Replacements in a minibinder against a Liquorilactobacillus hydrocarbon binding protein

The binder covers a surface of the Liquorilactobacillus hydrocarbon binding protein made of strands that mix hydrophobic and charged side chains, flanked by a helix and an acidic loop. The first two helices of the 78-residue binder lie against it. All structures and binding effects described here, however plausible, are computed predictions and not measurements.

Target sequence: MDVKLFHELLNNNEHTTLFGYALIRDALLPDLIGDNANILYWSGKKLAREFLLTTETDLPLFFKQANWGDLKKIKNDKKQQIFKLDGAIVTQRIKRTPKADFLLEAGFIAETIQNQRGFISETIIKDIDKRKNAVTFLNQLDPNDPIDPNLVPEQEPFHLTDTPQEESEKD

Starting binder: DDFEEELAKEAGKRLRLLKRLFRIFREDDDNPDALESIKERIESLFEEFSSLDDELEEDFDEFIDEVDDELRRVRRRR

A model of the two together, with the target as the first chain:
């Protein structure tokens, strides 16, 4: 897949509707994958190898651009990172879809962190808080187990900030 | 083939990482959602890689059983 074509969408002021997004994410995809929801975790890893984010602050930015929600890192050490995901779209998914999954996001986080830190990484969904409409991800690293250099993606970095965006404060 | 051997080694590394997560959450009582999530990750790896290596398959099976035993223990206390 040529991800450069997606870069032009970052500069586009067009908006997707909540209906259109929900139709694909919460109706069509679950119907296509059936009972094998773990495919979404592997699909998230695949996306992260194609949309290669090289800066740790790019992960929240990508989540915002993809309308996956507001991602915040709430714990960061050499073996573990904890992320909280919330925002309007997360609220709508949790309230409207009782079995809303976040495996795509978990896989994307795991592969992105692995690629950035250079160590084997996995992410689990620690909690889905239906009262606060938030998801907690736990990413586990093994600092003693570097990834095989032959498995490092050769894809060019996907640059979220290459495009001139807001220069308002300058003027 | 050599590609399948590399995948089996990679799956073994990820299984080791999941075992560490299991130890962490086993010590953190009343966390069945996290244990279930770990089981889902193990099952995903098993489905993808189980046919590549008989020793790996046995290691996955043993660990899945260990996680299931802990889930039953935690759920009985509830």
């Amino acid at each position: 897949m040529d991800v450069k074509l997606f870069h032009e969408l970052l500069n586009n002021n067009e908006h997707t509707t909540l209906f259109g997004y929900a139709l694909i994410r919460d109706a069509l995809l679950p119907d296509l994958i059936g009972d094998n929801a773990n495919i979404l975790y592997w699909s998230g890893k695949k996306l992260a190898r194609e949309f290669l984010l090289t800066t740790e602050t790019d992960l929240p930015l990508f989540f915002k651009q993809a309308n996956w929600g507001d991602l915040k890192k709430i714990k960061n050490d050499k073996k573990q990172q904890i992320f909280k995901l919330d925002g309007a779209i997360v609220t709508q998914r949790i309230k409207r879809t009782p079995k809303a999954d976040f495996l795509l996001e978990a896989g994307f986080i795991a592969e992105t962190i692995q690629n950035q830190r250079g160590f084997i990484s996995e992410t689990i969904i620690k909690d889905i808080d239906k009262r606060k409409n938030a998801v907690t991800f736990l990413n586990q690293l093994d600092p003693n187990d570097p990834i095989d250099p032959n498995l490092v993606p050769e894809q060019e970095p996907f640059h979220l900030t290459d495009t001139p965006q807001e220069e308002s404060e300058k003027d | 083939d050599d590609f399948e051997e590399e995948l089996a080694k990679e799956a073994g590394k990820r299984l080791r990482l999941l075992k560490r997560l299991f130890r962490i959450f086993r010590e953190d009582d009343d966390n069945p959602d996290a244990l279930e999530s770990i089981k889902e990750r193990i099952e995903s790896l098993f489905e993808e890689f189980s046919s590549l290596d008989d020793e790996l398959e046995e290691d996955f099976d043993e660990f899945i059983d260990e996680v299931d035993d802990e889930l039953r223990r935690v759920r009985r206390r509830r």

Each design is compared with the parent sequence, the best one so far. Replacements are always in the binder, and residues given in three-letter form are the target's unless marked otherwise.

The first design changes glutamate 6 to arginine and arginine 16 to lysine in helix 1, and glutamate 43 to glutamine and glutamate 47 to methionine in helix 2. Of these, only arginine 16 has a firm contact, a salt bridge with Asp145. The combination is predicted to enhance affinity and becomes the parent sequence. Arginine 6 pairs with Asp148, lysine 16 bridges Asp142 and Asp145, and glutamine 43 hydrogen bonds to Asn38. Positive charge plausibly suits the acidic loop, though no single replacement can be credited.

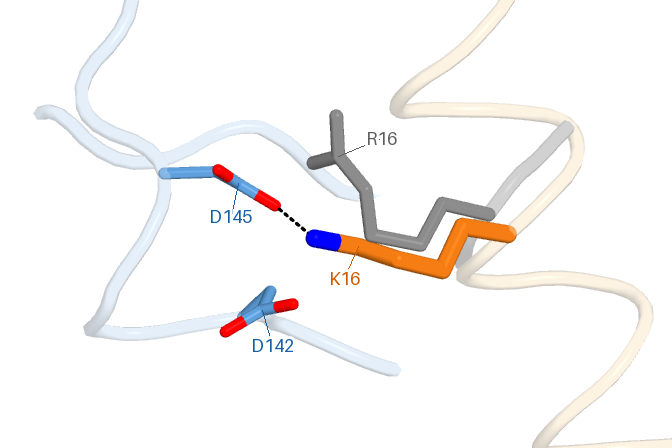
Arginine 16 to lysine beside Asp142 and Asp145, with the old side chain gray, the new one orange and target residues blue. These views use one predicted model apiece and draw its polar contacts as dashes; the description keeps to bonds found in a majority of the models.

Next comes glutamate 27 to aspartate, at a loop position with no lasting target contact. Introducing it raises predicted binding, and it is kept. The aspartate makes no contact either. The binder's Glu10 and Lys13 now rest on Ile120, but the contacts do not explain how this arises.

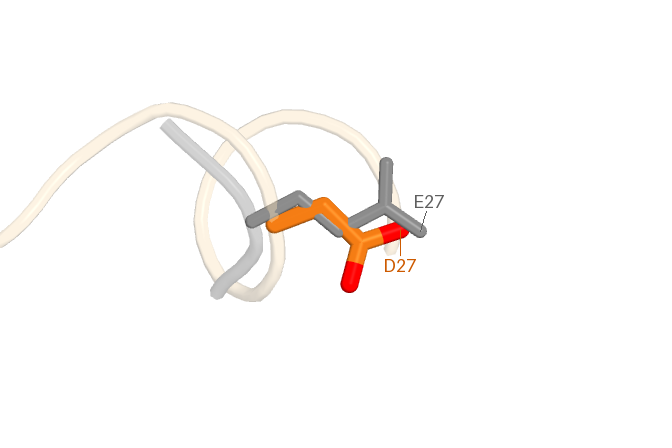
Glutamate 27 to aspartate, with no target residue near enough to draw.

The binder is then altered by glutamate 10 to lysine, where the helix 1 glutamate lies against Ile120 and Leu151. Its modelled grip loosens, and the replacement is dropped. The lysine finds no steady partner, and the binder's Phe3 and Leu7 leave Leu151, suggesting that the start of the helix is unseated.

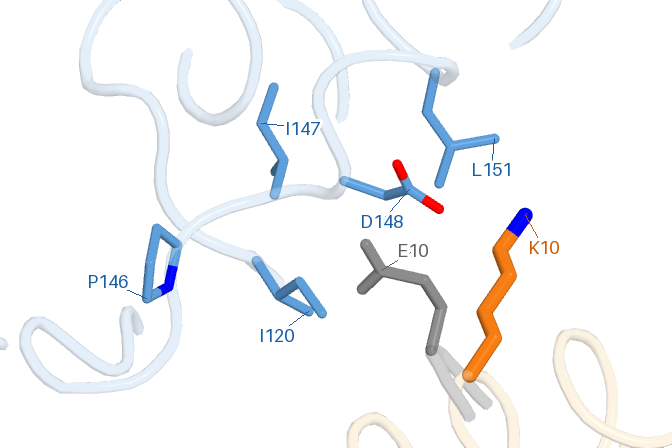
Glutamate 10 to lysine, with Ile120, Asp148 and Leu151.

Glutamate 10 to glutamine alters the same contact with Ile120 and Leu151. This design is expected to bind about as well as the parent sequence, which stays. Glutamine loses Ile120 but keeps Leu151, so negative charge seems dispensable here.

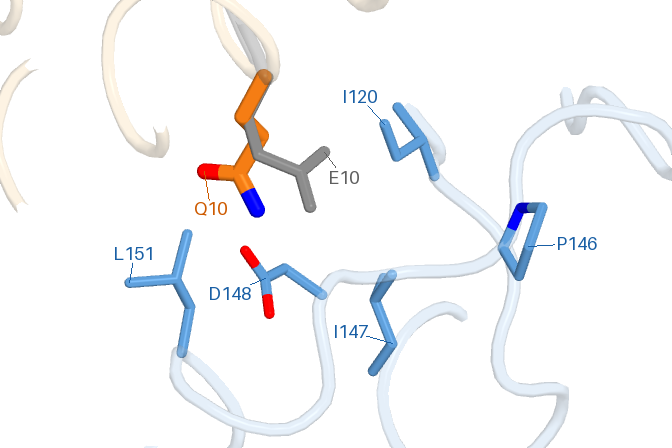
Glutamate 10 to glutamine, with Ile120, Asp148 and Leu151.

Aspartate 33 to isoleucine, in helix 2, replaces an acid that sits close to the target's Asp127. Predicted affinity increases as a result, and isoleucine is carried forward. It packs against Asp127, probably trading charge repulsion for close contact.

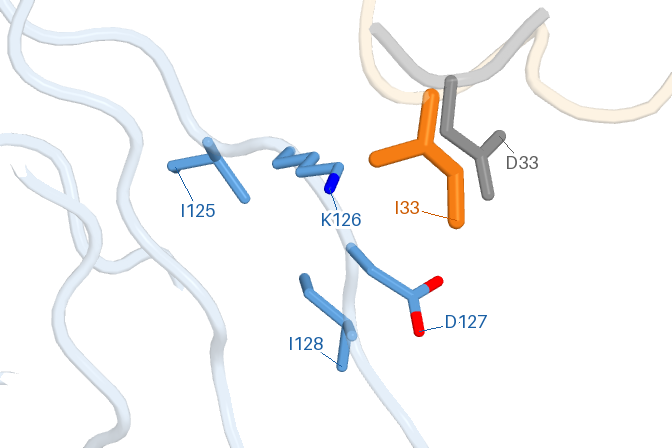
Aspartate 33 to isoleucine, with Ile125, Lys126, Asp127 and Ile128.

Another design combines arginine 6 to leucine, leucine 7 to phenylalanine and asparagine 31 to valine. The arginine pairs with Asp148, the leucine touches Leu151, and the loop asparagine hydrogen bonds to the Lys126 backbone. The variant is computed to reduce affinity and is set aside. Leucine 6 still touches Asp148 and Leu151 but cannot form a salt bridge, while the other new residues make no steady contact. Any of these losses could be responsible.

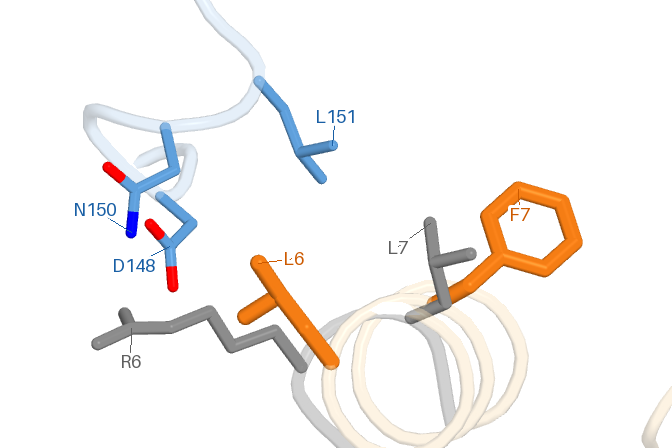
Arginine 6 to leucine and leucine 7 to phenylalanine, with Asp148, Asn150 and Leu151.

Arginine 14 to lysine, phenylalanine 25 to leucine, asparagine 31 to leucine and alanine 34 to phenylalanine come together. Arginine 14 bonds to Gln114, Ser121 and Glu122, and phenylalanine 25 covers Ile124, Lys126 and Leu138. Asparagine 31 holds the Lys126 backbone, and alanine 34 grazes that strand. Introducing them lowers predicted binding sharply, and none is kept. No reliable bound arrangement emerges, so the cause is uncertain, though a bulky ring at 34 might crowd the strand.

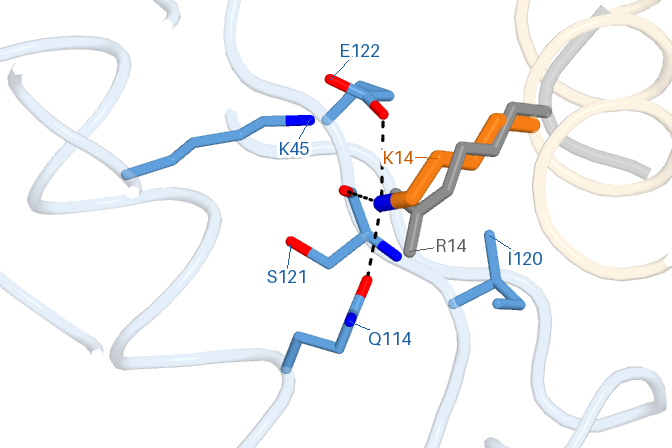
Arginine 14 to lysine, with Lys45, Gln114, Ser121 and Glu122.

Glutamate 10 to lysine returns, now with isoleucine 33 present and the glutamate resting on Leu151. The predicted hold on the target weakens, so glutamate stays. Again the lysine loses contact and the binder's Phe3 and Leu7 come off Leu151. A long, positive side chain seems to fit poorly here despite the acidic loop nearby.

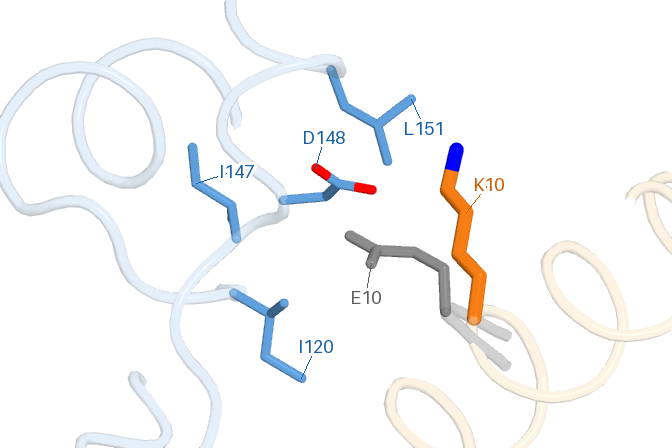
Glutamate 10 to lysine, with Ile120, Ile147, Asp148 and Leu151.

The next design makes arginine 14 to histidine, glutamate 40 to isoleucine and phenylalanine 49 to tyrosine. The arginine pairs with Glu122 but lies near the like-charged Lys45. In helix 2, the glutamate brushes Asn38 and Leu103, and the phenylalanine has no steady partner. This binder likely ranks above the parent sequence in predicted binding and replaces it. Histidine hydrogen bonds to Glu122 and touches Ile120, isoleucine settles on Asn38 and Leu103, and tyrosine stays out of contact. Reduced repulsion and added packing may both contribute.

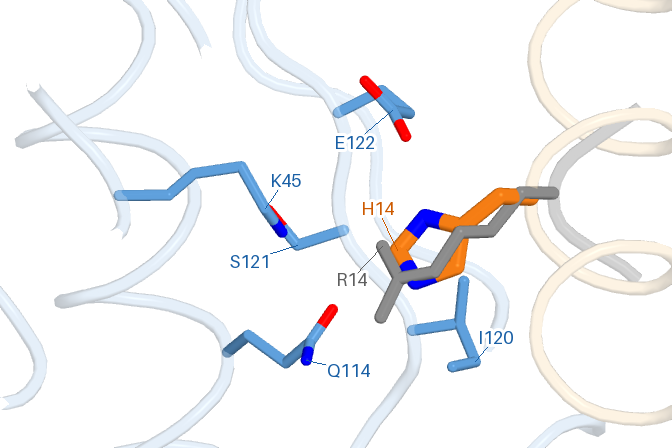
Arginine 14 to histidine, with Lys45, Gln114, Ile120 and Glu122.

Leucine 17 to isoleucine changes a helix 1 residue seated on Ile120, Ser121, Glu122, Gln140 and Leu141. Predicted affinity holds, and leucine is retained. Isoleucine covers nearly the same patch, reaching Asp142 instead of Leu141, so either shape appears to fit.

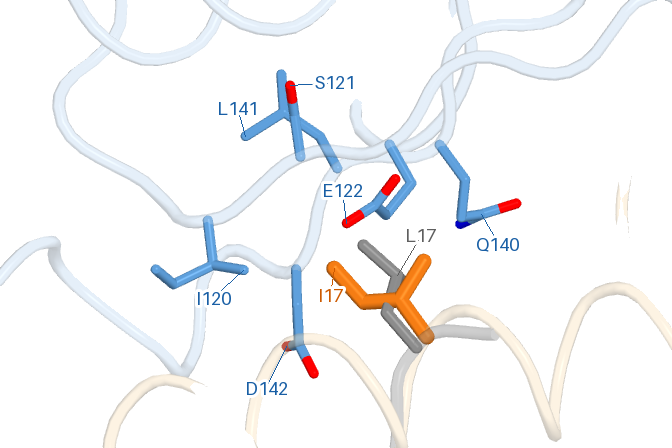
Leucine 17 to isoleucine, with Ile120, Glu122, Gln140, Leu141 and Asp142.

Leucine 7 to arginine, lysine 13 to alanine, isoleucine 33 to glutamine and isoleucine 38 to threonine are tried together. The old residues touch, respectively, Leu151; Ile120, Asp145 and the Pro146 backbone; Ile128; and Ile124. The set is predicted to reduce affinity and is discarded. Arginine still reaches Leu151 and glutamine bonds to Asp127 and the Ile128 backbone, but alanine loses the Pro146 bond and threonine only skims Ile124. Those losses may outweigh the new bonds.

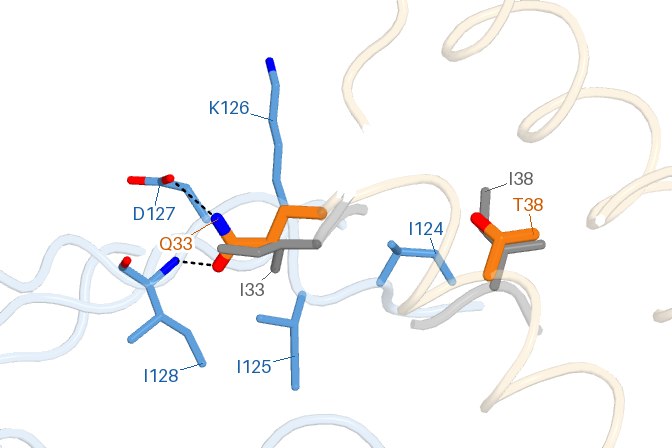
Isoleucine 33 to glutamine and isoleucine 38 to threonine, with Ile124, Asp127 and Ile128.

Glutamate 10 to aspartate shortens a side chain that now touches Ile120 and Leu151 and hydrogen bonds to the Asp148 backbone. Introducing it leaves predicted binding intact, and the parent sequence stands. Only the Leu151 contact survives. Glutamine also keeps that contact and lysine does not, so it may be the one that matters.

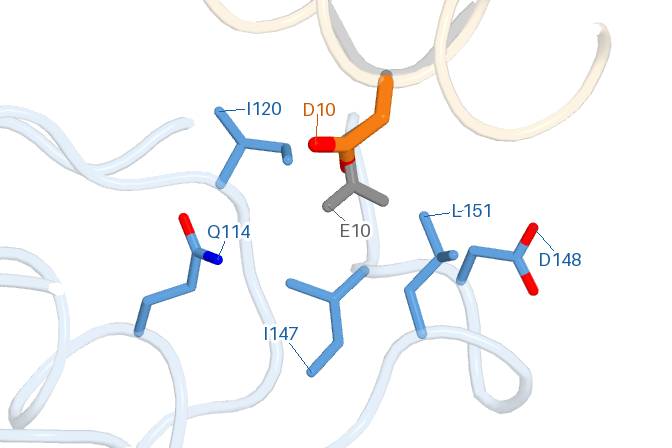
Glutamate 10 to aspartate, with Ile120, Asp148 and Leu151.

The binder is next altered by arginine 41 to asparagine in helix 2, where the arginine lies on Tyr41 and pairs with Glu122, close to Lys45. Its modelled grip tightens, and this becomes the parent sequence. Asparagine hydrogen bonds to Tyr41, Glu122 and the Thr123 backbone. A short, neutral amide probably satisfies these groups without being repelled by Lys45.

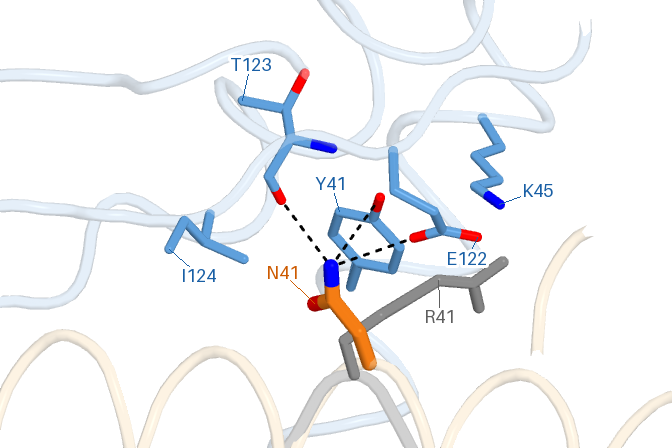
Arginine 41 to asparagine, with Tyr41, Lys45, Glu122 and Thr123.

Leucine 17 to isoleucine is then combined with glutamate 55 to aspartate and aspartate 69 to valine. The leucine sits on Ile120, Ser121, Glu122 and Gln140, while both helix 3 residues lack steady contacts. The design is expected to rank alongside the parent sequence and is not adopted. Helix 3 stays uninvolved, and isoleucine adds Asp142, whose salt bridge passes from the binder's Arg20 to its Lys16, perhaps an even exchange.

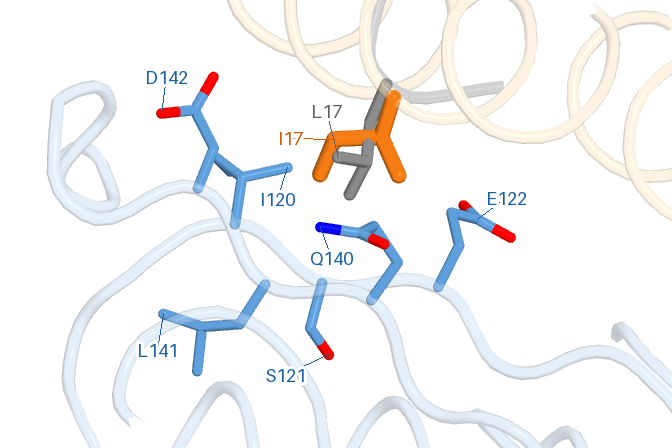
Leucine 17 to isoleucine, with Ile120, Ser121, Glu122, Gln140 and Asp142.

Leucine 17 to isoleucine is also made alone, on that same patch. Computed affinity is about unchanged, and leucine stays. Isoleucine keeps the old contacts and adds Asp142, again suggesting that the two are interchangeable here.

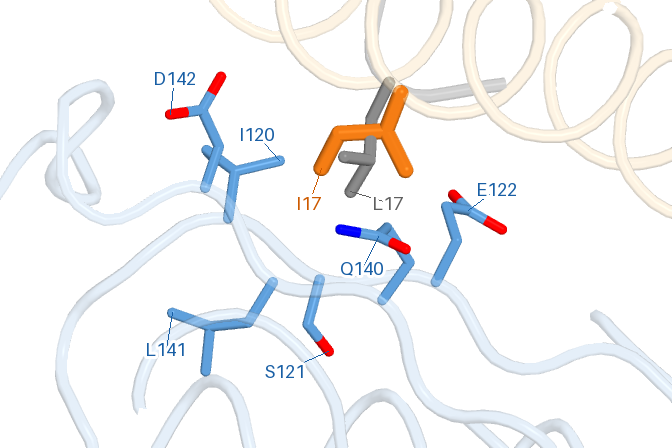
Leucine 17 to isoleucine, with Ile120, Glu122, Gln140 and Asp142.

The best design overall is the one that introduced asparagine 41. It also carries arginine 6, histidine 14, lysine 16, aspartate 27, isoleucines 33 and 40, glutamine 43, methionine 47 and tyrosine 49. It is predicted to bind far better than the start, with a confidently modelled interface.

Final binder: DDFEERLAKEAGKHLKLLKRLFRIFRDDDDNPIALESIKINIQSLFMEYSSLDDELEEDFDEFIDEVDDELRRVRRRR

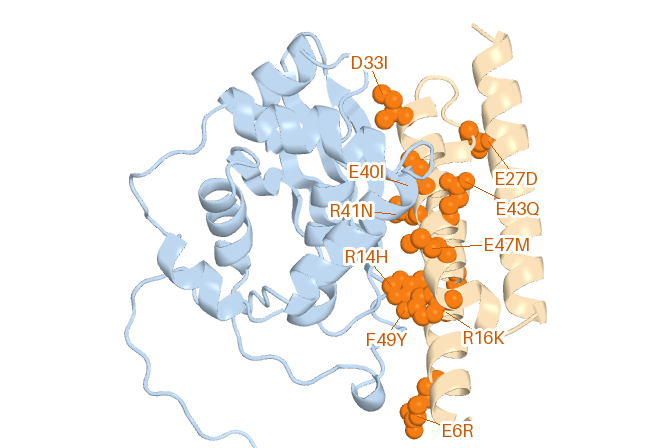
The final complex, with the target pale blue, the binder pale orange and side chains that differ from the start as orange spheres.

The predictions favor a binder with positive side chains at 6, 16 and 20, facing Asp148, Asp145 and Asp142. Near Glu122 and Lys45 they favor uncharged hydrogen bonding groups: asparagine at 41 and, less certainly, histidine at 14. Hydrophobic residues carry much of the rest, with 3 and 7 on Leu151, leucine or isoleucine at 17 by Ile120, 25 and 38 on Ile124, 40 on Leu103 and 47 on Trp42. Position 33 prefers isoleucine to an acid beside Asp127, and position 10 accepts glutamate, glutamine or aspartate. The things to avoid are lysine at 10 and like charges facing Asp127 or Lys45. Shrinking residues 13, 25 or 38, enlarging 34 or removing asparagine 31 also deserves caution, although these occur only in combinations predicted to bind worse.